# Designing a minibinder around a helical phenylalanine

A phenylalanine juts from a helix of our target, a cyclic nucleotide-binding domain-containing protein from Bacteroidota. In the starting model, a 90-residue minibinder cradled it between its second and third helices.

Target sequence: MHAFLQHIAQFTTPSPPLVEELRQRAQHHHFGKHELLHAADTVCRRTYWIEQGLVRIYFDKDGKLVTDGFAAENAWMTSAYSFMRGEPDAYAIAAIEPTEAYSLGLDDLLYLFDRFHEMERFGRVIMSAQFIEQSERLNSLRFTSPAEKYQHFCAHYRPILGRLPLGMVASYLGITPETLSRVRAKG

Starting binder: SKTAKEVKEEIREHLKKANTPEEQKEELWEIIEVLFKLNDDINSEAVDGITDEDDEKIKLLQKSMAAVVAYLYGKISFDELEKVFEEILK

Backbone model:
């Protein structure tokens, strides 16, 4: 809980009543390696803040798993459309490492946004970060050179590069593991 | 999935409904949902290669996300956001 509140305090000044509500509403989770935070074709009912560990979001396309993003310490991970709409989607979220996280449900977030303007401001910051993350992913799809894709990826994910399985990075970039291995050897 | 033109029309219709401050909040939430759906559609469609239609969707999405981020950080007003969208949605 303390690390979660410190994360929020980086972006806003939570009032004592907001801190108390967060203590009551936020849920702590432990996910083992490979454990699902969110299963494909179900409704994503919670958004996750990663205290410790590493997760990815991915979908199955014709029997092949395609990685859409990663989150490590102090990052948020959500299947955002499913979370906001309350509808199932194709995305799954799984732990790559043993992971400790805090989660909030949408109804609790909406309640907190109505009651605490500093929580609404924090929500705007996290939403903006989600859009920036999505824009970086879209850029990786638009580069035609595998070397450019990887250089861009490294600039974004440098702190966690050594923790990411080669096959997951390759699927994120839309290139084969063999191509990625060759690009990494040159660079 | 929707074309870039269909997504533009959907965003335009939401902006037309945003006349009061409360309507602005409600319609912005709807626009954000549209943008997340567009992102998911692009990811599923474009993983095997980028078409001209995919490229148009990516440009629309990135410009719209940047405009929404500027508004969410208080860099622009809602009126300014609408004017930015007039250019994006052309």
């Amino acid at each position: 809980m303390h690390a979660f509140l410190q994360h929020i305090a980086q972006f806003t000044t939570p009032s004592p009543p907001l801190v108390e509500e967060l203590r009551q509403r936020a849920q702590h989770h432990h996910f083992g390696k490979h454990e699902l935070l969110h299963a494909a074709d179900t409704v994503c009912r919670r958004t996750y803040w990663i205290e410790q560990g590493l997760v990815r979001i991915y979908f199955d396309k014709d029997g092949k798993l395609v990685t859409d993003g990663f989150a490590a310490e102090n990052a948020w991970m959500t299947s955002a459309y499913s979370f906001m709409r309350g509808e199932p989607d194709a995305y799954a979220i799984a732990a790559i490492e043993p992971t400790e996280a805090y989660s909030l449900g949408l109804d609790d977030l909406l309640y907190l946004f109505d009651r605490f303007h500093e929580m609404e401001r924090f929500g705007r910051v996290i939403m903006s970060a989600q859009f920036i993350e999505q824009s970086e992913r879209l850029n990786s799809l638009r580069f035609t050179s595998p070397a450019e894709k990887y250089q861009h990826f490294c600039a974004h994910y440098r702190p966690i590069l050594g923790r990411l399985p080669l096959g997951m990075v390759a699927s994120y970039l839309g290139i084969t593991p063999e191509t990625l291995s060759r690009v990494r050897a040159k660079g | 999935s929707k074309t870039a033109k269909e997504v533009k029309e959907e965003i335009r219709e939401h902006l037309k409904k945003a006349n009061t401050p409360e309507e602005q909040k409600e319609e912005l939430w709807e626009i954000i949902e549209v943008l997340f759906k567009l992102n998911d559609d692009i990811n599923s469609e474009a993983v095997d290669g980028i078409t001209d239609e995919d490229d148009e969707k990516i440009k629309l999405l990135q410009k719209s996300m940047a405009a929404v981020v500027a508004y969410l950080y208080g860099k622009i007003s809602f009126d300014e956001l609408e004017k930015v969208f007039e250019e994006i949605l052309k």

That residue, target F131, lay near a nonpolar patch including M84 and M127, while K61, D68 and D89 offered charged partners farther out. All structures and outcomes here were computed, and none was confirmed by experiment. Each design mutated the parent sequence, meaning the best binder up to that point.

## The end of helix 2

The first design, D to P at position 48 with I to S at position 50, was predicted to bind worse than the parent sequence. P48 traded a salt bridge with target K61 for contact with target L141, which S50 no longer reached. Proline may have strained the helix, or the lost isoleucine packing may have mattered.

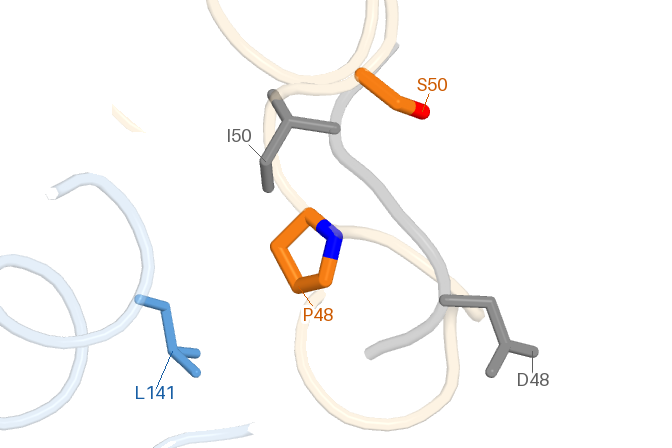
D to P at position 48 and I to S at position 50, with old side chains in gray, new ones in orange and target L141 in blue. Here and below, any dashes link polar atoms that lie close in one sampled model; the text counts only contacts that most of the models share.

V to W at position 47 left predicted affinity about unchanged. Valine had touched target K61 and V66; tryptophan met K64, V66 and G174 and hydrogen-bonded to the S171 backbone. Binder D48 lost its salt bridge, perhaps offsetting those gains.

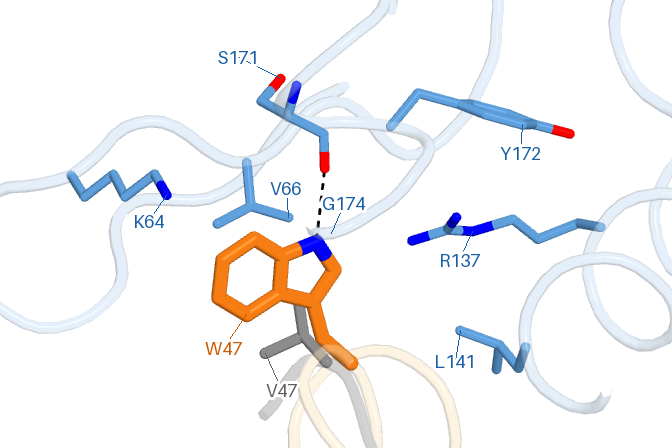
V to W at position 47, shown with target K64, V66, S171 and G174.

## The central helix and its flanks

With L to M at position 35 and V to R at position 68, predicted affinity decreased sharply. Both original residues had rested against target F131. M35 found no lasting partner, and R68 only grazed target M127. A charge in such nonpolar surroundings is a plausible cause, though neither mutation was tested alone.

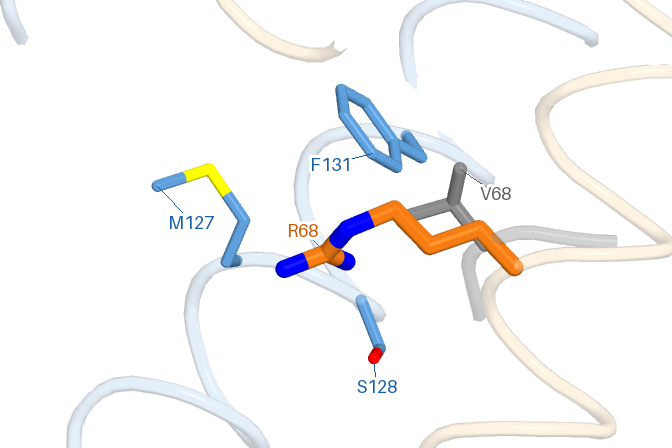
V to R at position 68, with target M127, S128 and F131.

Pairing I to F at position 58 with M to H at position 65 scored far below the parent sequence. F58 kept its target partners, L138 and R142. H65 stayed against target F131 and hydrogen-bonded to Q134 and S135, but those bonds may not have repaid the cost of burying a polar ring in place of methionine.

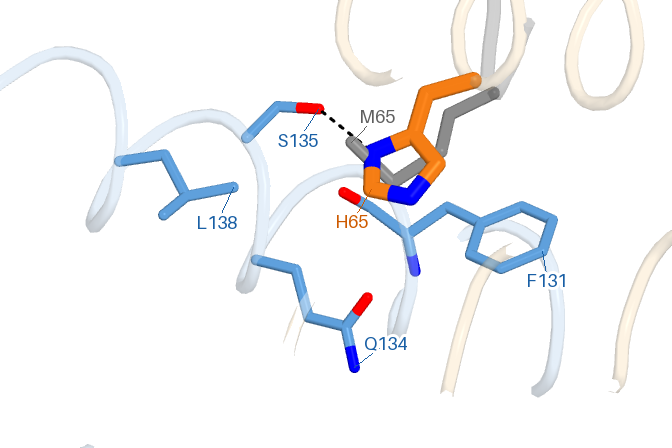
M to H at position 65, among target F131, Q134, S135 and L138.

D to I at position 40 plus D to T at position 48 scored level with the parent sequence. I40 removed a negative charge near target D89 and added contact with Y81, while T48 gave up the bridge to target K61. The effects may have cancelled, or both may have been small.

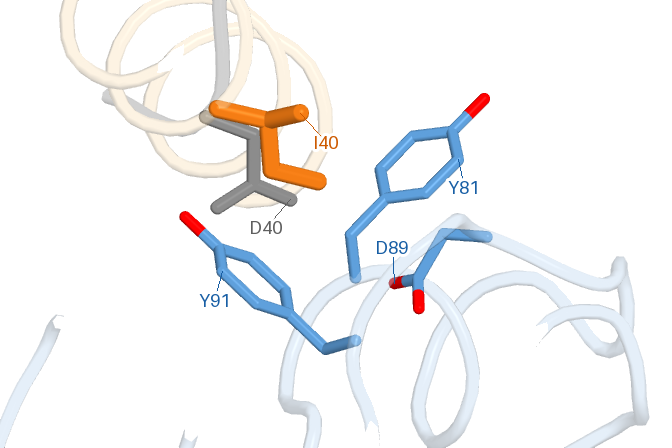
D to I at position 40, beside target Y81, D89 and Y91.

The design carrying K to M at position 37 and L to G at position 72 was predicted to bind much worse. Position 37 still touched target Y81, but glycine barely reached target R124 and M127, where leucine had nestled. Glycine probably left a gap and may also have loosened helix 3.

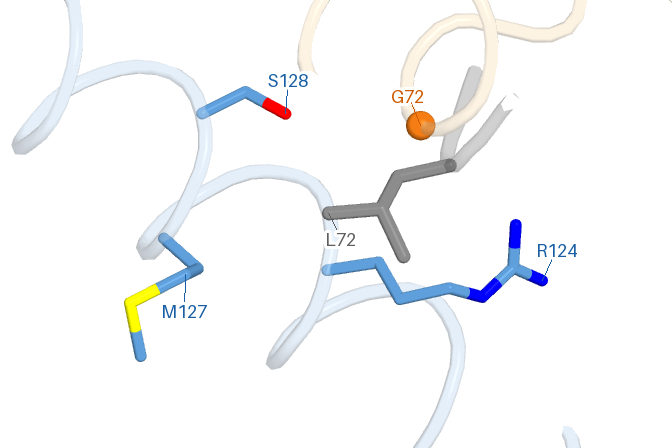
L to G at position 72, with target R124, M127 and S128.

Together, I to D at position 32 and N to T at position 39 were predicted to be harmless. D32 kept target F131 but lost M84 and M127, and T39 remained against target Q134. The contacts do not explain why a charge was tolerated here.

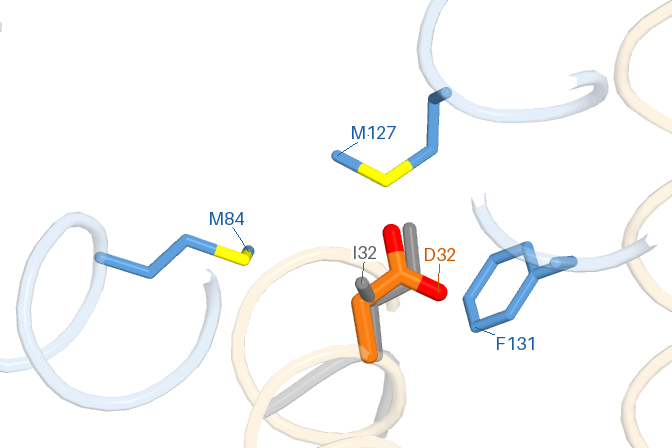
I to D at position 32, with target M84, M127 and F131.

## Along helix 2 and across to helix 3

D to E at position 40 increased predicted affinity and gave a new parent sequence. The longer side chain reached target Y81 while staying near D89 and Y91, and binder N43 gained a hydrogen bond to Y91. Reach may have helped, but the I40 design made similar contacts without a net gain, so this explanation is incomplete.

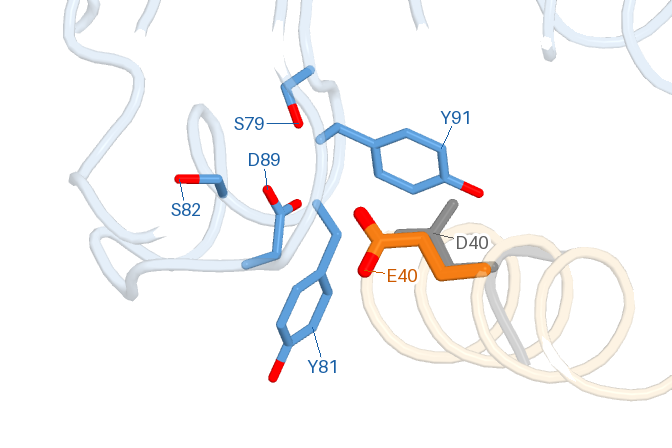
D to E at position 40, near target Y81, D89 and Y91.

L to V at position 35 was predicted to be harmful. Both side chains touched target F131, so the contacts offer little explanation. Valine is shorter and less suited to helices, and either property could have mattered.

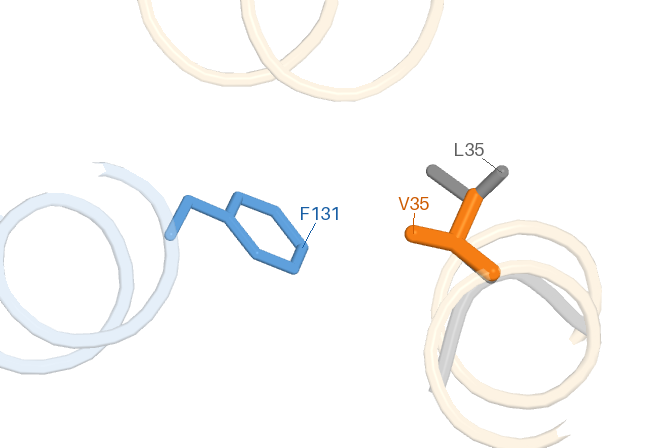
L to V at position 35, next to target F131.

E to I at position 33, combined with Y to L at position 73, scored above the parent sequence, and both mutations were carried forward. I33 gave up a salt bridge to target R85 but still lay against it and M84, adding Y81. L73 touched target V125 as well as S128. Nonpolar packing seems to have suited one or both positions.

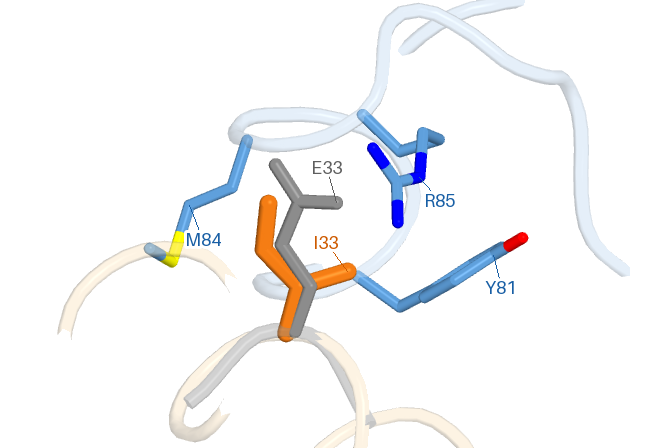
E to I at position 33, with target Y81, M84 and R85.

## The face of helix 3

Predicted affinity held steady with A to T at position 66 and V to M at position 69. Position 66 had no consistent target contact before or after. M69 kept target S128 and exchanged F131 for I132, apparently an even trade.

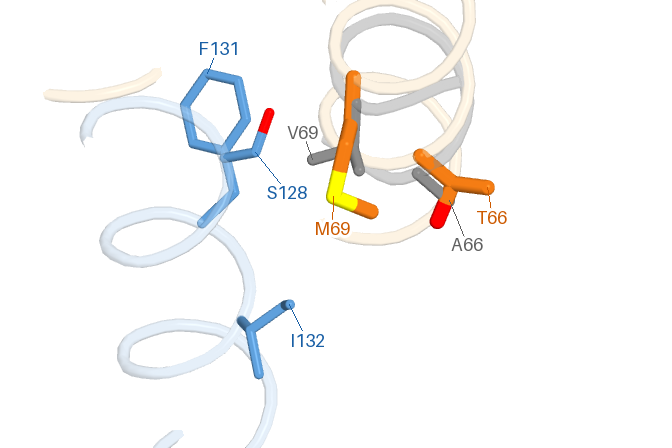
V to M at position 69 and A to T at position 66, with target S128, F131 and I132.

D to V at position 54 with L to A at position 61 was predicted to be helpful, and the pair joined the parent sequence. Neither residue at position 54 engaged the target, and A61 largely withdrew from target L138. Elsewhere, binder S44, A46 and V47 gained contacts with target K61, L141 and F59, respectively. The smaller alanine may have let helix 2 settle differently, though its role was not isolated.

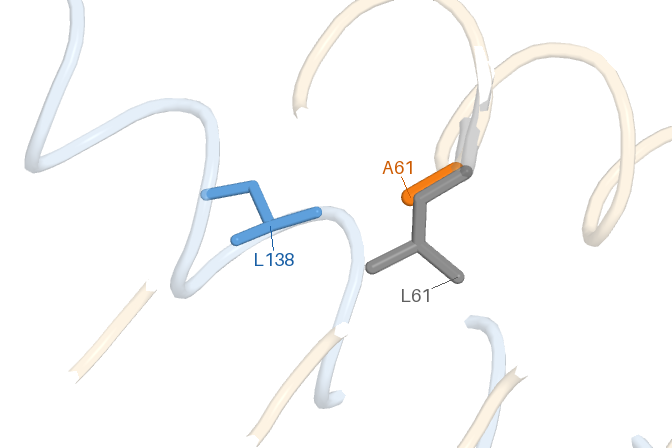
L to A at position 61, with target L138.

## Polar and aromatic residues of helix 2

E to D at position 30 and N to Q at position 43 scored about the same as the parent sequence. The shorter D30 lost a salt bridge to target R85. Q43 kept hydrogen bonds to target D68 and R137 but not Y91, suggesting that either amide could serve.

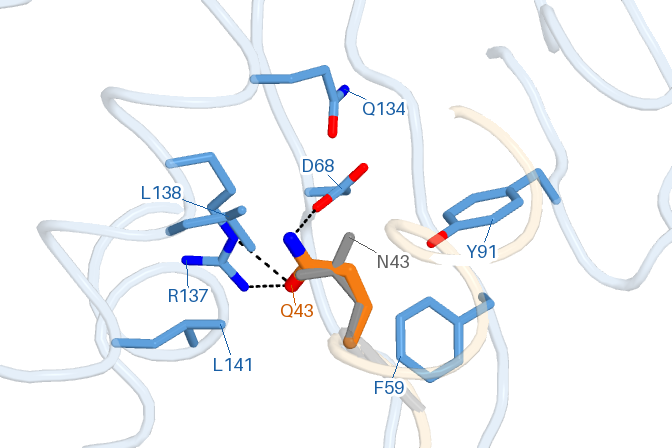
N to Q at position 43, among target F59, D68, Y91 and R137.

W to L at position 29 alongside I to M at position 32 made little difference to predicted affinity. L29 retained target M84 but lost L106 and L110, while M32 held target M127 and F131 and left M84. Tryptophan's wider reach appeared dispensable in this pairing.

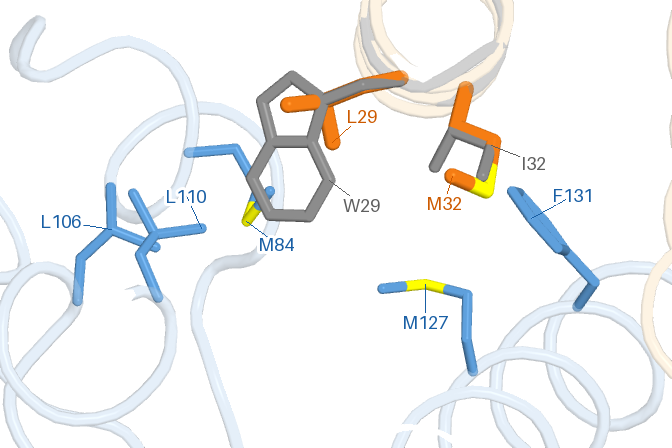
I to M at position 32 and W to L at position 29, with target M84, L106, L110, M127 and F131.

F to L at position 36 was predicted to bind about as well as the parent sequence. Leucine kept target A80, Y81 and F131 while losing M84 and M127, so a smaller nonpolar side chain seemed sufficient.

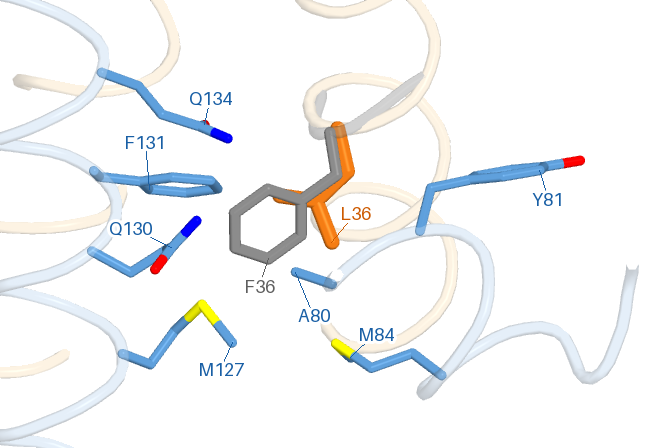
F to L at position 36, with target A80, Y81, M84, M127 and F131.

## The whole interface

The best design carried I33, E40, V54, A61 and L73. It scored far above the starting binder, with a confidently predicted interface.

Final binder: SKTAKEVKEEIREHLKKANTPEEQKEELWEIIIVLFKLNEDINSEAVDGITDEVDEKIKLAQKSMAAVVAYLLGKISFDELEKVFEEILK

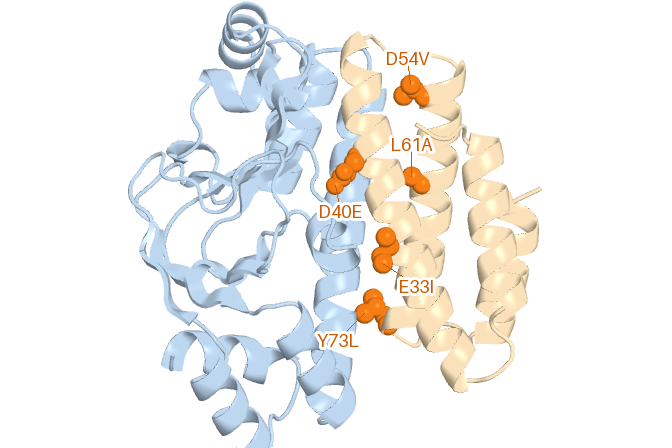
The final complex, with the target in pale blue, the binder in pale orange and mutated side chains as orange spheres.

The predictions favored nonpolar cover over target F131, M127 and R124, supplied by binder L35, M65, V68 and L72, although only position 35 was tested alone. Beside target Y81 and Y91, they preferred glutamate to aspartate at binder position 40. They also favored I33 with L73, and V54 with A61, as pairs.

Binder positions 29, 32, 36, 47 and 69 accepted other nonpolar residues, and either amide at position 43 suited target D68 and R137. The predictions argued against valine at position 35 and, on evidence from paired mutations, against histidine at 65, arginine at 68, glycine at 72, and proline at 48 with serine at 50.